# Mutations in a nanobody interface with the ribosome maturation factor RimM

The target is the ribosome maturation factor RimM from a Marinimicrobia bacterium.

Target sequence: MNKLFPIGKVVRATGMKGAVSVRPLSRYFDDYVHSHPLHVGFSEEFSSIVQLSDVIGAGKKRRFIFTGMQDRDGAETMVGQTIFAVVDDSDAIHFVSGDLIGYDVVTDSGRLIGELGEILWLPANDAYVIYSGDQEFLIPIIPEIVKEISHPQRAVMITPMEGLLD

Starting nanobody, with residues numbered sequentially along the chain: QVQLQESGGGSVQAGGSLRLSCVASGSISSFDSVDWYRQAPGKQRELVAGIKSDGTTDYGDFVKGRFTISRDNAKNTVYLQMDSLKPEDTAVYYCAAVKKVVGFVKRIYWGHGTQVTVSS

A model of the two together, with the target as the first chain:
């Protein structure tokens, strides 16, 4: 199922060619802005399809030009709007959504491990910080460990850990 | 109870340097690693640097050789030397001590954080 996921916020229009500067909302911004279909708008409901037509500069000084925003007046209308990427269930960004904070963390047998308290950014893969009583546990977000997300049940399912369950 | 106390934060101009310190109440060598994380407003907390008990170090991709983590077991202290600071390094920096429990599961203990502000 395809879904819009916020990846960046337009903060400023720059220059005469309709370029904008963007504040990333996700560590996946750099990958997804190039690799995924994009929408721009004040919300998912009030967003329009766009294509990235050009990138000027490098690193944090990059500026972005989107189709239909080829002059400064067009770019100024984007200021304050959010860039969304179209993602599917296979995309890693689903497992690092801030919406997951507060979900129960359970095993595949339904045993409650704790509550998801924070998501940490790490070089190889991100990690969950799980609150369990007076303890905080760190679990990597990798397919071997994190199996499923249930939004209706507000739960994240992980593989049981030897010793933790004993 | 493990307690971690950060110090050395503050304000500096871009291109400047700061040295952060993290002092532990218990033996720092009893942990599998001691790490520095940072969190800017509206962003997730991210690894800056880590140092394992065997001396192995790891760095976040954004560091690009600008920071150096080190450990002094006699002083029970981990240091983060930050050079060539940029405005995007502005964040609260947290010390964290990490101990393996089982498999991929670890326990993590946090310090209170120290503010680093880099002006352009």
């Amino acid at each position: 199922m395809n879904k819009l996921f916020p990846i960046g916020k337009v903060v400023r229009a720059t220059g005469m060619k309709g370029a904008v500067s963007v504040r990333p909302l996700s560590r996946y911004f750099d990958d997804y802005v190039h690799s995924h279909p994009l929408h721009v708008g004040f919300s998912e409901e009030f967003s329009s399809i766009v294509q990235l037509s050009d990138v000027i500069g490098a690193g944090k000084k990059r500026r972005f030009i989107f189709t239909g925003m080829q002059d400064r007046d067009g770019a100024e209308t984007m200021v304050g709007q959010t860039i969304f990427a179209v993602v599917d269930d296979s995309d890693a960004i689903h497992f690092v959504s801030g919406d997951l904070i507060g979900y129960d963390v359970v095993t595949d047998s339904g045993r409650l491990i704790g509550e998801l308290g924070e998501i940490l950014w790490l070089p190889a893969n991100d990690a969950y910080v799980i609150y369990s009583g007076d303890q905080e546990f760190l679990i990597p977000i990798i397919p071997e460990i994190v199996k499923e997300i249930s939004h209706p049940q507000r739960a994240v399912m992980i593989t049981p850990m030897e010793g933790l369950l004993d | 109870q493990v307690q971690l106390q950060e110090s050395g934060g503050g304000s500096v101009q871009a291109g400047g340097s700061l040295r952060l310190s993290c002092v532990a109440s218990g033996s720092i060598s009893s942990f599998d690693s001691v790490d520095w994380y940072r969190q800017a407003p509206g962003k997730q907390r991210e690894l800056v640097a880590g140092i394992k008990s065997d001396g192995t170090t790891d760095y976040g991709d954004f560091v690009k050789g600008r920071f150096t983590i080190s450990r002094d077991n006699a002083k029970n202290t981990v240091y983060l030397q930050m050079d060539s600071l940029k405005p995007e390094d502005t964040a609260v920096y947290y010390c964290a001590a990490v101990k393996k429990v089982v498999g991929f599961v670890k326990r993590i203990y946090w310090g209170h954080g120290t503010q680093v502000t880099v002006s352009s």

The structures and binding changes reported here are what a computational model predicts, not what was observed in an experiment.

## CDR3 and CDR2 opposite Gln135–Leu138 and Pro123

The first mutant carried Arg107→Asn, late in CDR3. It was predicted to improve binding, and it became the parent sequence. The arginine had lain against the target's Gln135. The asparagine side chain instead hydrogen-bonded to Gln135 and to the backbone of Glu136, and it also rested on Phe137. Nearby, the binder's Lys106 gained contact with the target's Leu138. A shorter, uncharged polar side chain probably suited this polar stretch better than a long cationic one.

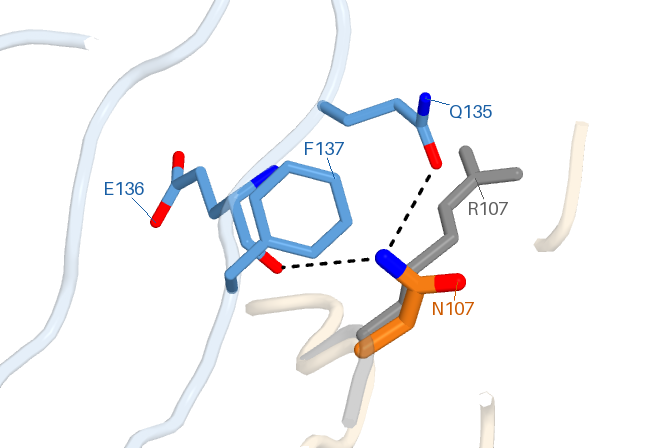
Close-up of Arg107→Asn, with the old side chain in gray, the new one in orange and the target's Gln135, Glu136 and Phe137 in blue. Only one of the repeated predictions is pictured each time, with dashes for its possible hydrogen bonds; a bond that most other predictions lack is treated as absent in the text.

The next mutant carried Tyr59→Gly, in CDR2. It was predicted to leave binding about unchanged, so the parent sequence was kept. Tyr59 had made only marginal contact with the target's Pro123, and the glycine made no lasting contact at all. In CDR3, Val105 also lost its contact with the target's Leu164. The small effect was likely because the tyrosine had contributed little to begin with.

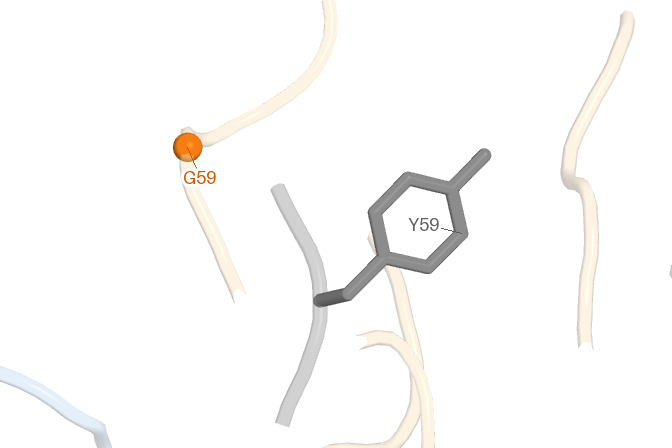
Close-up of Tyr59→Gly, with the old binder laid onto the new pose and no target residue close enough to be drawn.

Lys106→Tyr, in CDR3 beside the new Asn107, was tested next. This mutant was predicted to improve binding and became the parent sequence, now carrying both Tyr106 and Asn107. The backbone hydrogen bond between position 106 and the target's Leu138 was retained, but the lysine side chain's contact with Leu138 was not replaced. The binder's Tyr37, in the framework, also lost its contact with the target's Leu122. These contacts do not explain the gain.

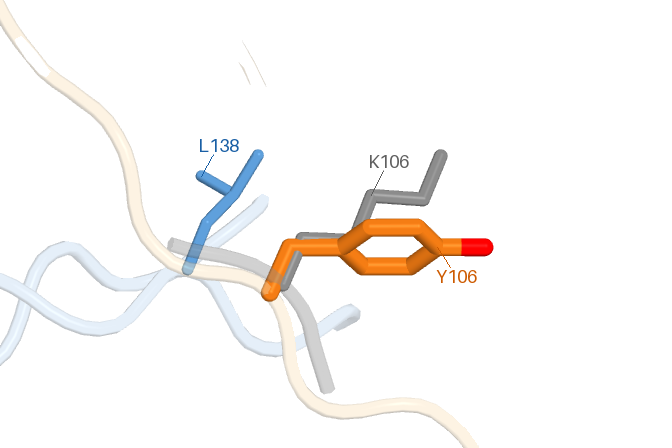
Close-up of Lys106→Tyr, with the target's Leu138 drawn.

## The hydrophobic run of CDR3

A double mutant combined Phe104→Ser and Val105→Lys, neighbors in CDR3. It was predicted to impair binding severely, and the parent sequence was kept. Phe104 had rested on the target's Pro140 and Ile145, while Val105 had touched Phe137, Ile139, Met161 and Leu164. The model could not place the mutant reliably, so its new contacts cannot be read. Placing lysine's charge among those hydrophobic residues is a plausible cause, but the two mutations were not separated.

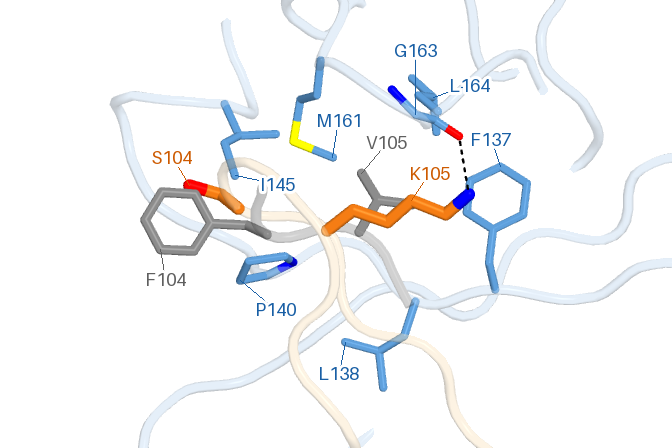
Close-up of Val105→Lys and Phe104→Ser, with the target's Phe137, Leu138, Pro140, Ile145, Met161, Gly163 and Leu164 drawn.

Another double mutant joined Val101→Glu, early in CDR3, to Ile108→Arg, near its end. It was predicted to impair binding severely, leaving the parent sequence in place. Val101 had made slight contact with the target's Phe137 and Leu164. Ile108 had paired with Glu136 through a backbone hydrogen bond, while its side chain lay against Glu136 and Leu138. No trustworthy placement emerged for the mutant. Both mutations introduced charge near hydrophobic target residues, which may have been unfavorable, but this pair alone cannot show which one mattered.

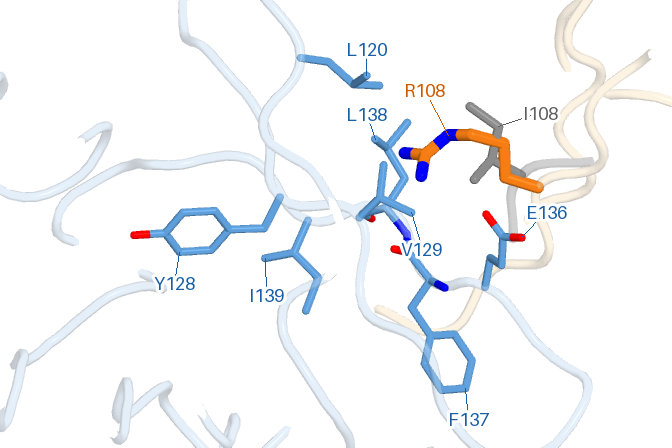
Close-up of Ile108→Arg, with the variant laid onto the earlier design's pose and the target's Leu120, Tyr128, Val129, Glu136, Phe137, Leu138 and Ile139 drawn.

Asp58→Glu, in CDR2, was then paired with Tyr106→Gly, in CDR3. The double mutant was predicted to bind about as well as the parent sequence, which was kept. Glu58 stayed at the margin of the target's Pro123, as Asp58 had. Gly106 kept the backbone hydrogen bond to Leu138, an interaction that does not require a side chain. Elsewhere in CDR3, Val98 gained contact with Leu138, and Val102 with Met161. Because the mutations came together, opposing effects could have canceled.

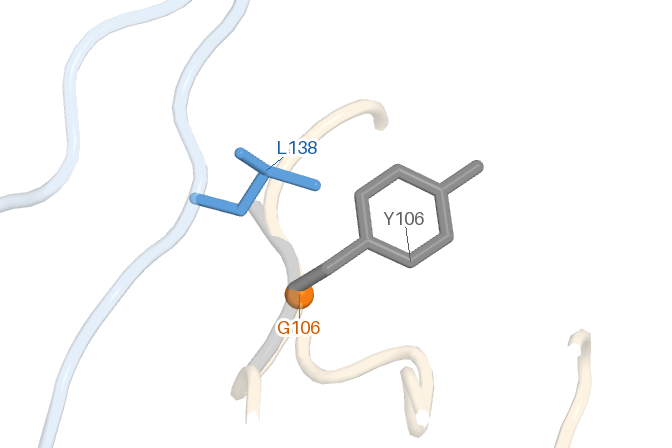
Close-up of Tyr106→Gly, with the target's Leu138 drawn.

Tyr106→Leu and Asn107→His, side by side in CDR3, formed another double mutant. It was predicted to impair binding severely, and the parent sequence was kept. Before the change, Tyr106 had held its backbone hydrogen bond to the target's Leu138. The Asn107 side chain had hydrogen-bonded to Gln135 and to the backbone of Glu136, and had rested on Phe137. The mutant's pose was too uncertain to show what replaced these contacts. Histidine may have been a poor substitute for asparagine's hydrogen bonding, but leucine's share of the loss is unknown.

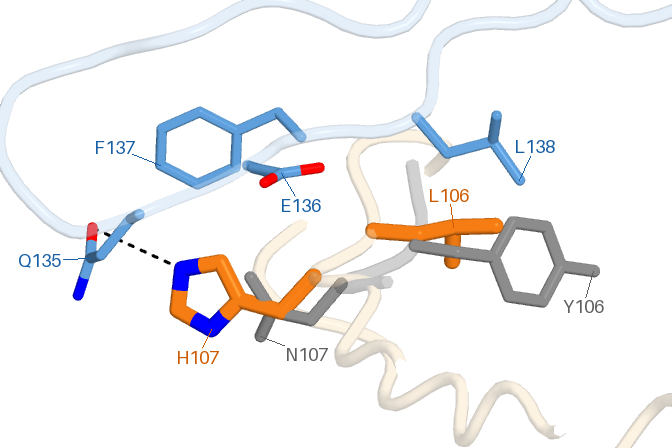
Close-up of Asn107→His and Tyr106→Leu, with the target's Gln135, Glu136, Phe137 and Leu138 drawn.

## The CDR2 edge and two CDR3 side chains

Tyr59→Phe returned to CDR2 with a single mutation. It was predicted to leave binding about unchanged, and the parent sequence was kept. Like the tyrosine, the phenylalanine made only fleeting contact with the target's Pro123. The change removed a hydroxyl group and preserved the aromatic ring. At such a weakly engaged position, the hydroxyl probably contributed little.

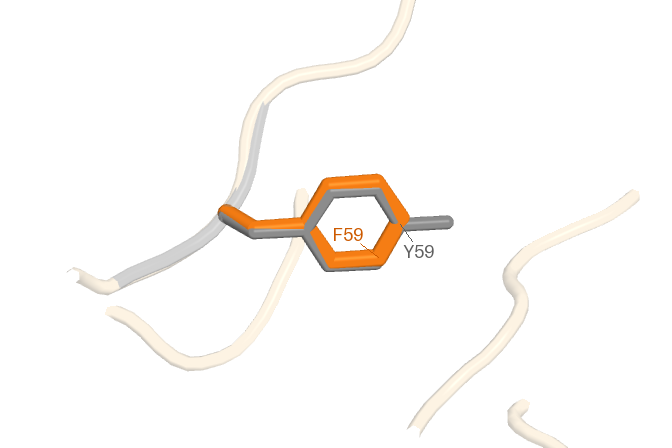
Close-up of Tyr59→Phe, with no target residue close enough to be drawn.

Phe104→Leu altered the middle of CDR3. This mutant was predicted to match the parent sequence in binding, so no change was carried forward. Leucine rested on the target's Pro140 and Ile145, just as phenylalanine had. An aromatic ring therefore seems unnecessary here, since an aliphatic side chain could meet the same two hydrophobic residues.

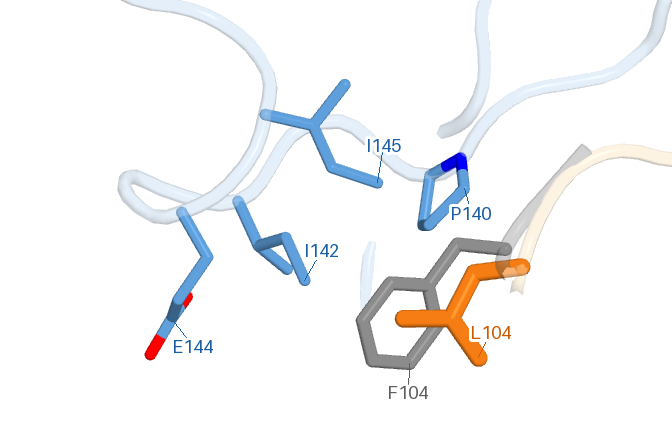
Close-up of Phe104→Leu, with the target's Pro140, Ile142, Glu144 and Ile145 drawn.

Ile108→Lys tested the end of CDR3 with one mutation. It was predicted to impair binding severely, and the parent sequence was kept. The isoleucine had combined a backbone hydrogen bond to the target's Glu136 with side-chain contact against Glu136 and Leu138. The lysine mutant had no dependable pose, so the fate of these contacts is unclear. Lysine's charge probably suited the contact with Leu138 poorly, even with the acidic Glu136 nearby.

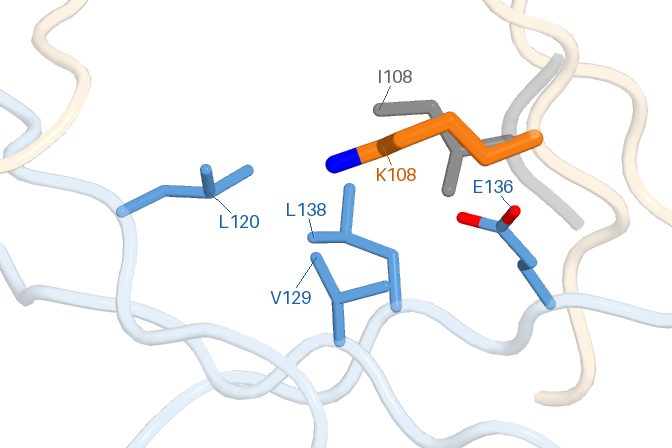
Close-up of Ile108→Lys, with the variant laid onto the earlier design's pose and the target's Leu120, Val129, Glu136 and Leu138 drawn.

Phe104→Val placed a smaller aliphatic residue in the middle of CDR3. The mutant was predicted to leave binding about unchanged, and the parent sequence was kept. Valine still met the target's Pro140 and Ile145, the same pair that phenylalanine had touched. The result suggests that this site tolerates a reduction in hydrophobic bulk.

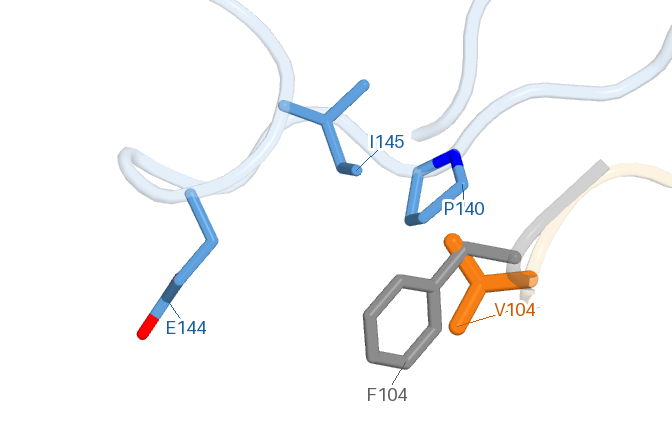
Close-up of Phe104→Val, with the target's Pro140, Glu144 and Ile145 drawn.

Ile108→Gly removed the side chain near the end of CDR3. It was predicted to impair binding severely, so the parent sequence remained in place. In that sequence, Ile108 had lain against the target's Glu136 and Leu138 and hydrogen-bonded to Glu136 through its backbone. The model gave no reliable view of the glycine mutant at the interface. Loss of the hydrophobic side chain is a likely contributor, since glycine cannot supply its contacts.

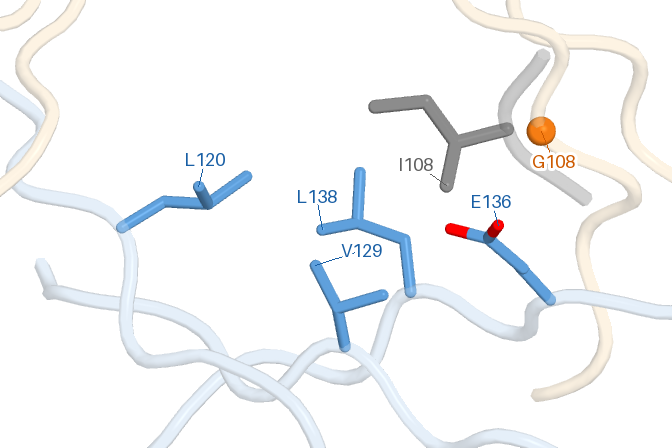
Close-up of Ile108→Gly, with the variant laid onto the earlier design's pose and the target's Leu120, Val129, Glu136 and Leu138 drawn.

## CDR2 position 58 and CDR3 positions 105 to 108

Asp58→Phe replaced a small acidic residue in CDR2 with a large aromatic one. It was predicted to leave binding about unchanged, and the parent sequence was kept. Asp58 had made slight contact with the target's Pro123, whereas Phe58 held no lasting contact. Even this large change in size and polarity had little predicted effect, probably because the position lies at the margin of the interface.

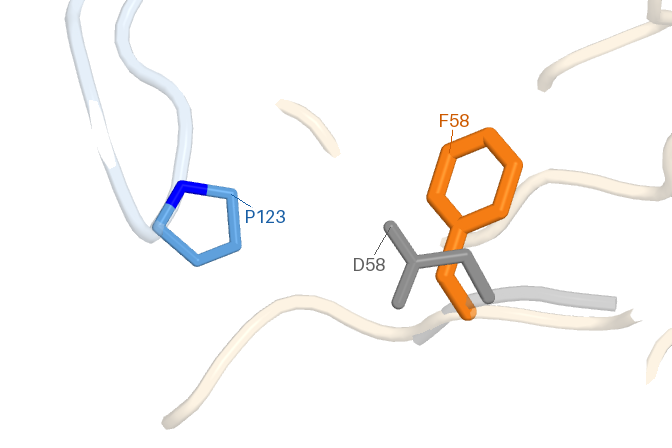
Close-up of Asp58→Phe, with the target's Pro123 drawn.

Tyr106→Arg changed the CDR3 residue paired with the target's Leu138. This mutant was predicted to impair binding, and the parent sequence was kept. The backbone hydrogen bond to Leu138 survived, and the binder's Tyr37 regained contact with the target's Leu122, so the listed contacts do not account for the loss. One possibility is that a positive charge was unfavorable beside Leu138, which would also fit the earlier gain on replacing Lys106.

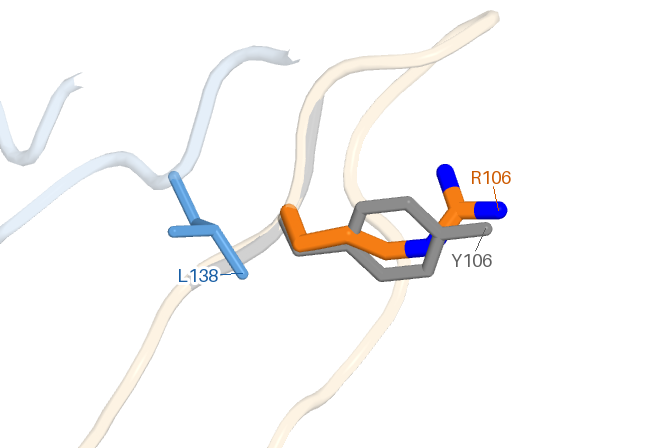
Close-up of Tyr106→Arg, with the target's Leu138 drawn.

Tyr106→Trp kept an aromatic residue at the same CDR3 position but made it larger. It was predicted to impair binding severely, and the parent sequence was kept. The backbone hydrogen bond to the target's Leu138 persisted, and the tryptophan side chain added contact with that residue. Tyr37 of the binder also regained contact with the target's Leu122. The contacts thus grew while predicted binding fell, and they offer no explanation.

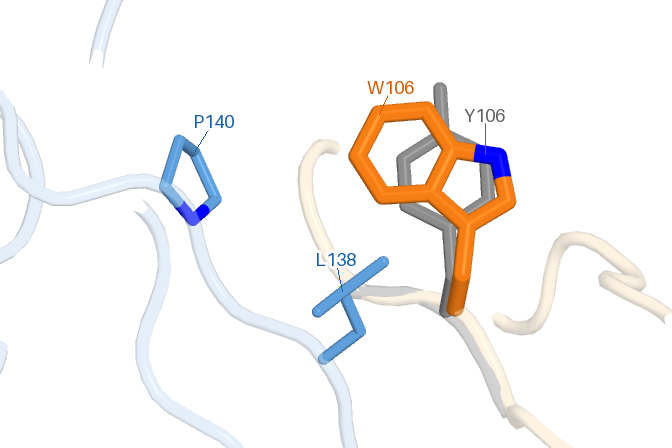
Close-up of Tyr106→Trp, with the target's Leu138 and Pro140 drawn.

Val105→Ile made a small hydrophobic enlargement in CDR3. The mutant was predicted to bind about as well as the parent sequence, which was kept. Isoleucine stayed against the target's Phe137 and Ile139 but lost the contacts valine had made with Met161 and Leu164. Keeping an aliphatic side chain against the first two residues may have been enough to offset that loss.

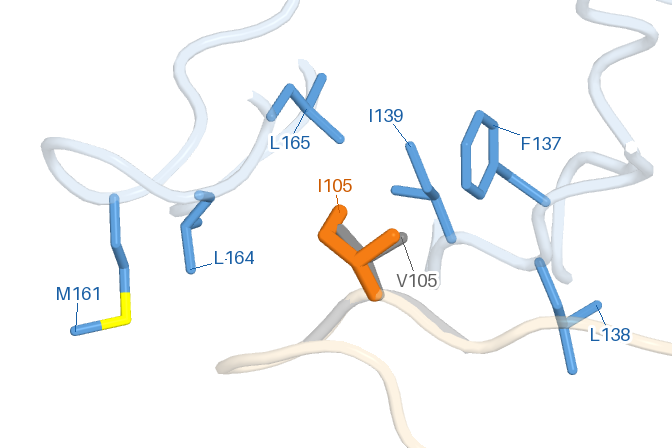
Close-up of Val105→Ile, with the target's Phe137, Leu138, Ile139, Met161, Leu164 and Leu165 drawn.

Ile108→Tyr put an aromatic residue near the end of CDR3. It was predicted to impair binding severely, and the parent sequence was kept. Isoleucine's contacts with the target's Glu136 and Leu138, along with its backbone hydrogen bond to Glu136, were the interactions at stake. Their replacements could not be judged, because the mutant's placement was unreliable. The larger, more polar tyrosine may simply not have suited a site occupied by a compact aliphatic residue.

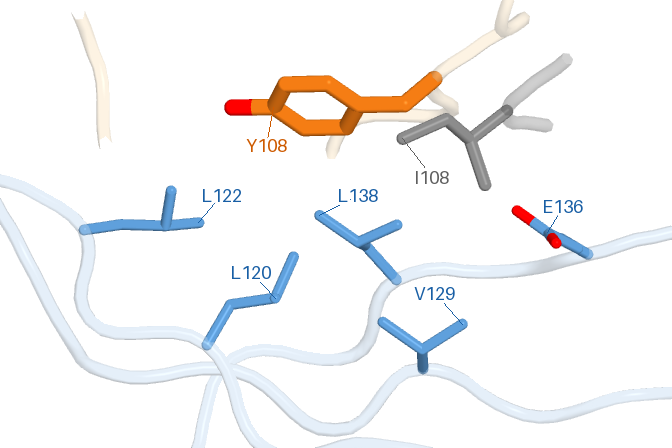
Close-up of Ile108→Tyr, with the target's Leu120, Leu122, Val129, Glu136 and Leu138 drawn.

## The start and middle of CDR3

Val98→Leu, at the start of CDR3, was combined with Phe104→Glu, in its middle. The double mutant was predicted to improve binding and became the parent sequence. Val98 had only grazed the target's Leu138, whereas Leu98 settled firmly against it. Glu104 kept contact with Pro140 but lost Ile145. Val101 gained contact with the target's Leu164, while the binder's Arg45 lost contact with Leu120. Leucine's larger hydrophobic side chain may have helped at Leu138, but neither mutation was tested alone in this setting, so the gain cannot be assigned.

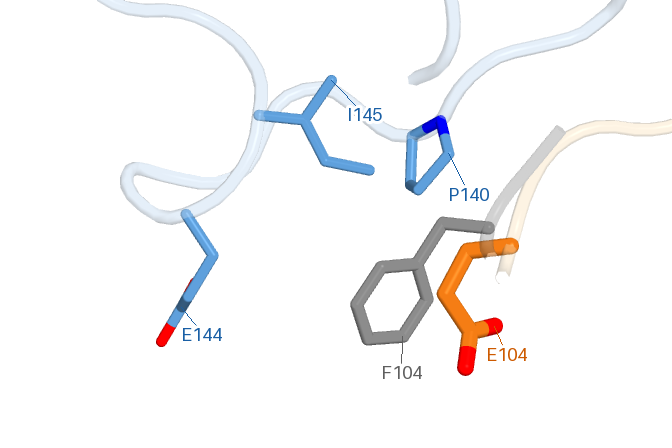
Close-up of Phe104→Glu, with the target's Pro140, Glu144 and Ile145 drawn.

## The complete interface

The best design overall was this last double mutant, which carried Val98→Leu, Phe104→Glu, Lys106→Tyr and Arg107→Asn. Its binding was predicted to be far better than that of the starting nanobody, and its modelled interface was confident.

Best design: QVQLQESGGGSVQAGGSLRLSCVASGSISSFDSVDWYRQAPGKQRELVAGIKSDGTTDYGDFVKGRFTISRDNAKNTVYLQMDSLKPEDTAVYYCAALKKVVGEVYNIYWGHGTQVTVSS

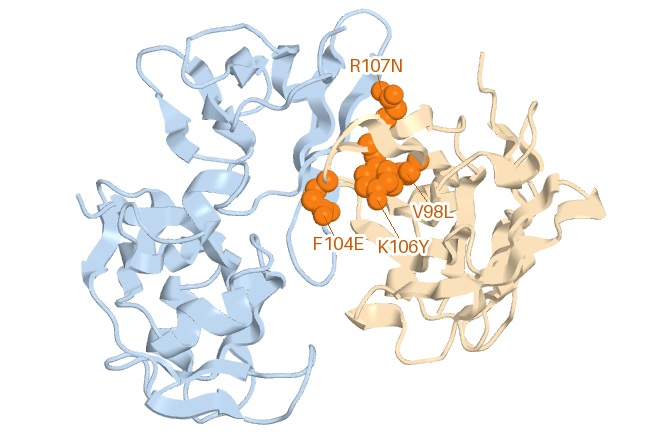
The whole final complex, with the target in pale blue, the binder in pale orange and the side chains that differ from the start shown as orange spheres.

## What this target wants from a binder

The predictions favor a CDR3 that pairs with the target's Glu136–Leu138 strand through its backbone and presents a different kind of side chain at each position. Position 108 was the most demanding. Isoleucine was favored there, while lysine, glycine and tyrosine each cost much of the predicted binding when tested alone. Arginine also failed, though alongside another mutation. A compact aliphatic residue is therefore the safest choice.

At position 107, the predictions favor asparagine over arginine, with its side chain hydrogen-bonding to Gln135 and the Glu136 backbone. Histidine remains unresolved because it was tested only with a second change. At position 106, tyrosine was favored over lysine, arginine and tryptophan. Glycine appeared tolerable, but only in a double mutant. Added contact is not a sufficient guide here, as tryptophan showed.

Position 105 accepted valine or isoleucine against Phe137 and Ile139. Lysine there is best avoided, although its harm was not isolated from the serine at 104. Position 104 was more permissive: phenylalanine, leucine and valine performed alike, and glutamate appeared in the best design. Leucine at 98 is a reasonable choice against Leu138, but its benefit was not separated from that of Glu104. Valine at 101 met hydrophobic target residues, and the one test of glutamate there was confounded by the change at 108.

CDR2 positions 58 and 59 offered little leverage through the substitutions tried. The framework also contributed to the modelled interface: Arg45 formed a salt bridge with Glu118, Arg45 and Leu47 made backbone hydrogen bonds to Trp121, and Trp110 contacted Leu120 and hydrogen-bonded to Glu136. None of these framework residues was varied, so keeping them is a cautious choice based on contacts rather than a tested requirement.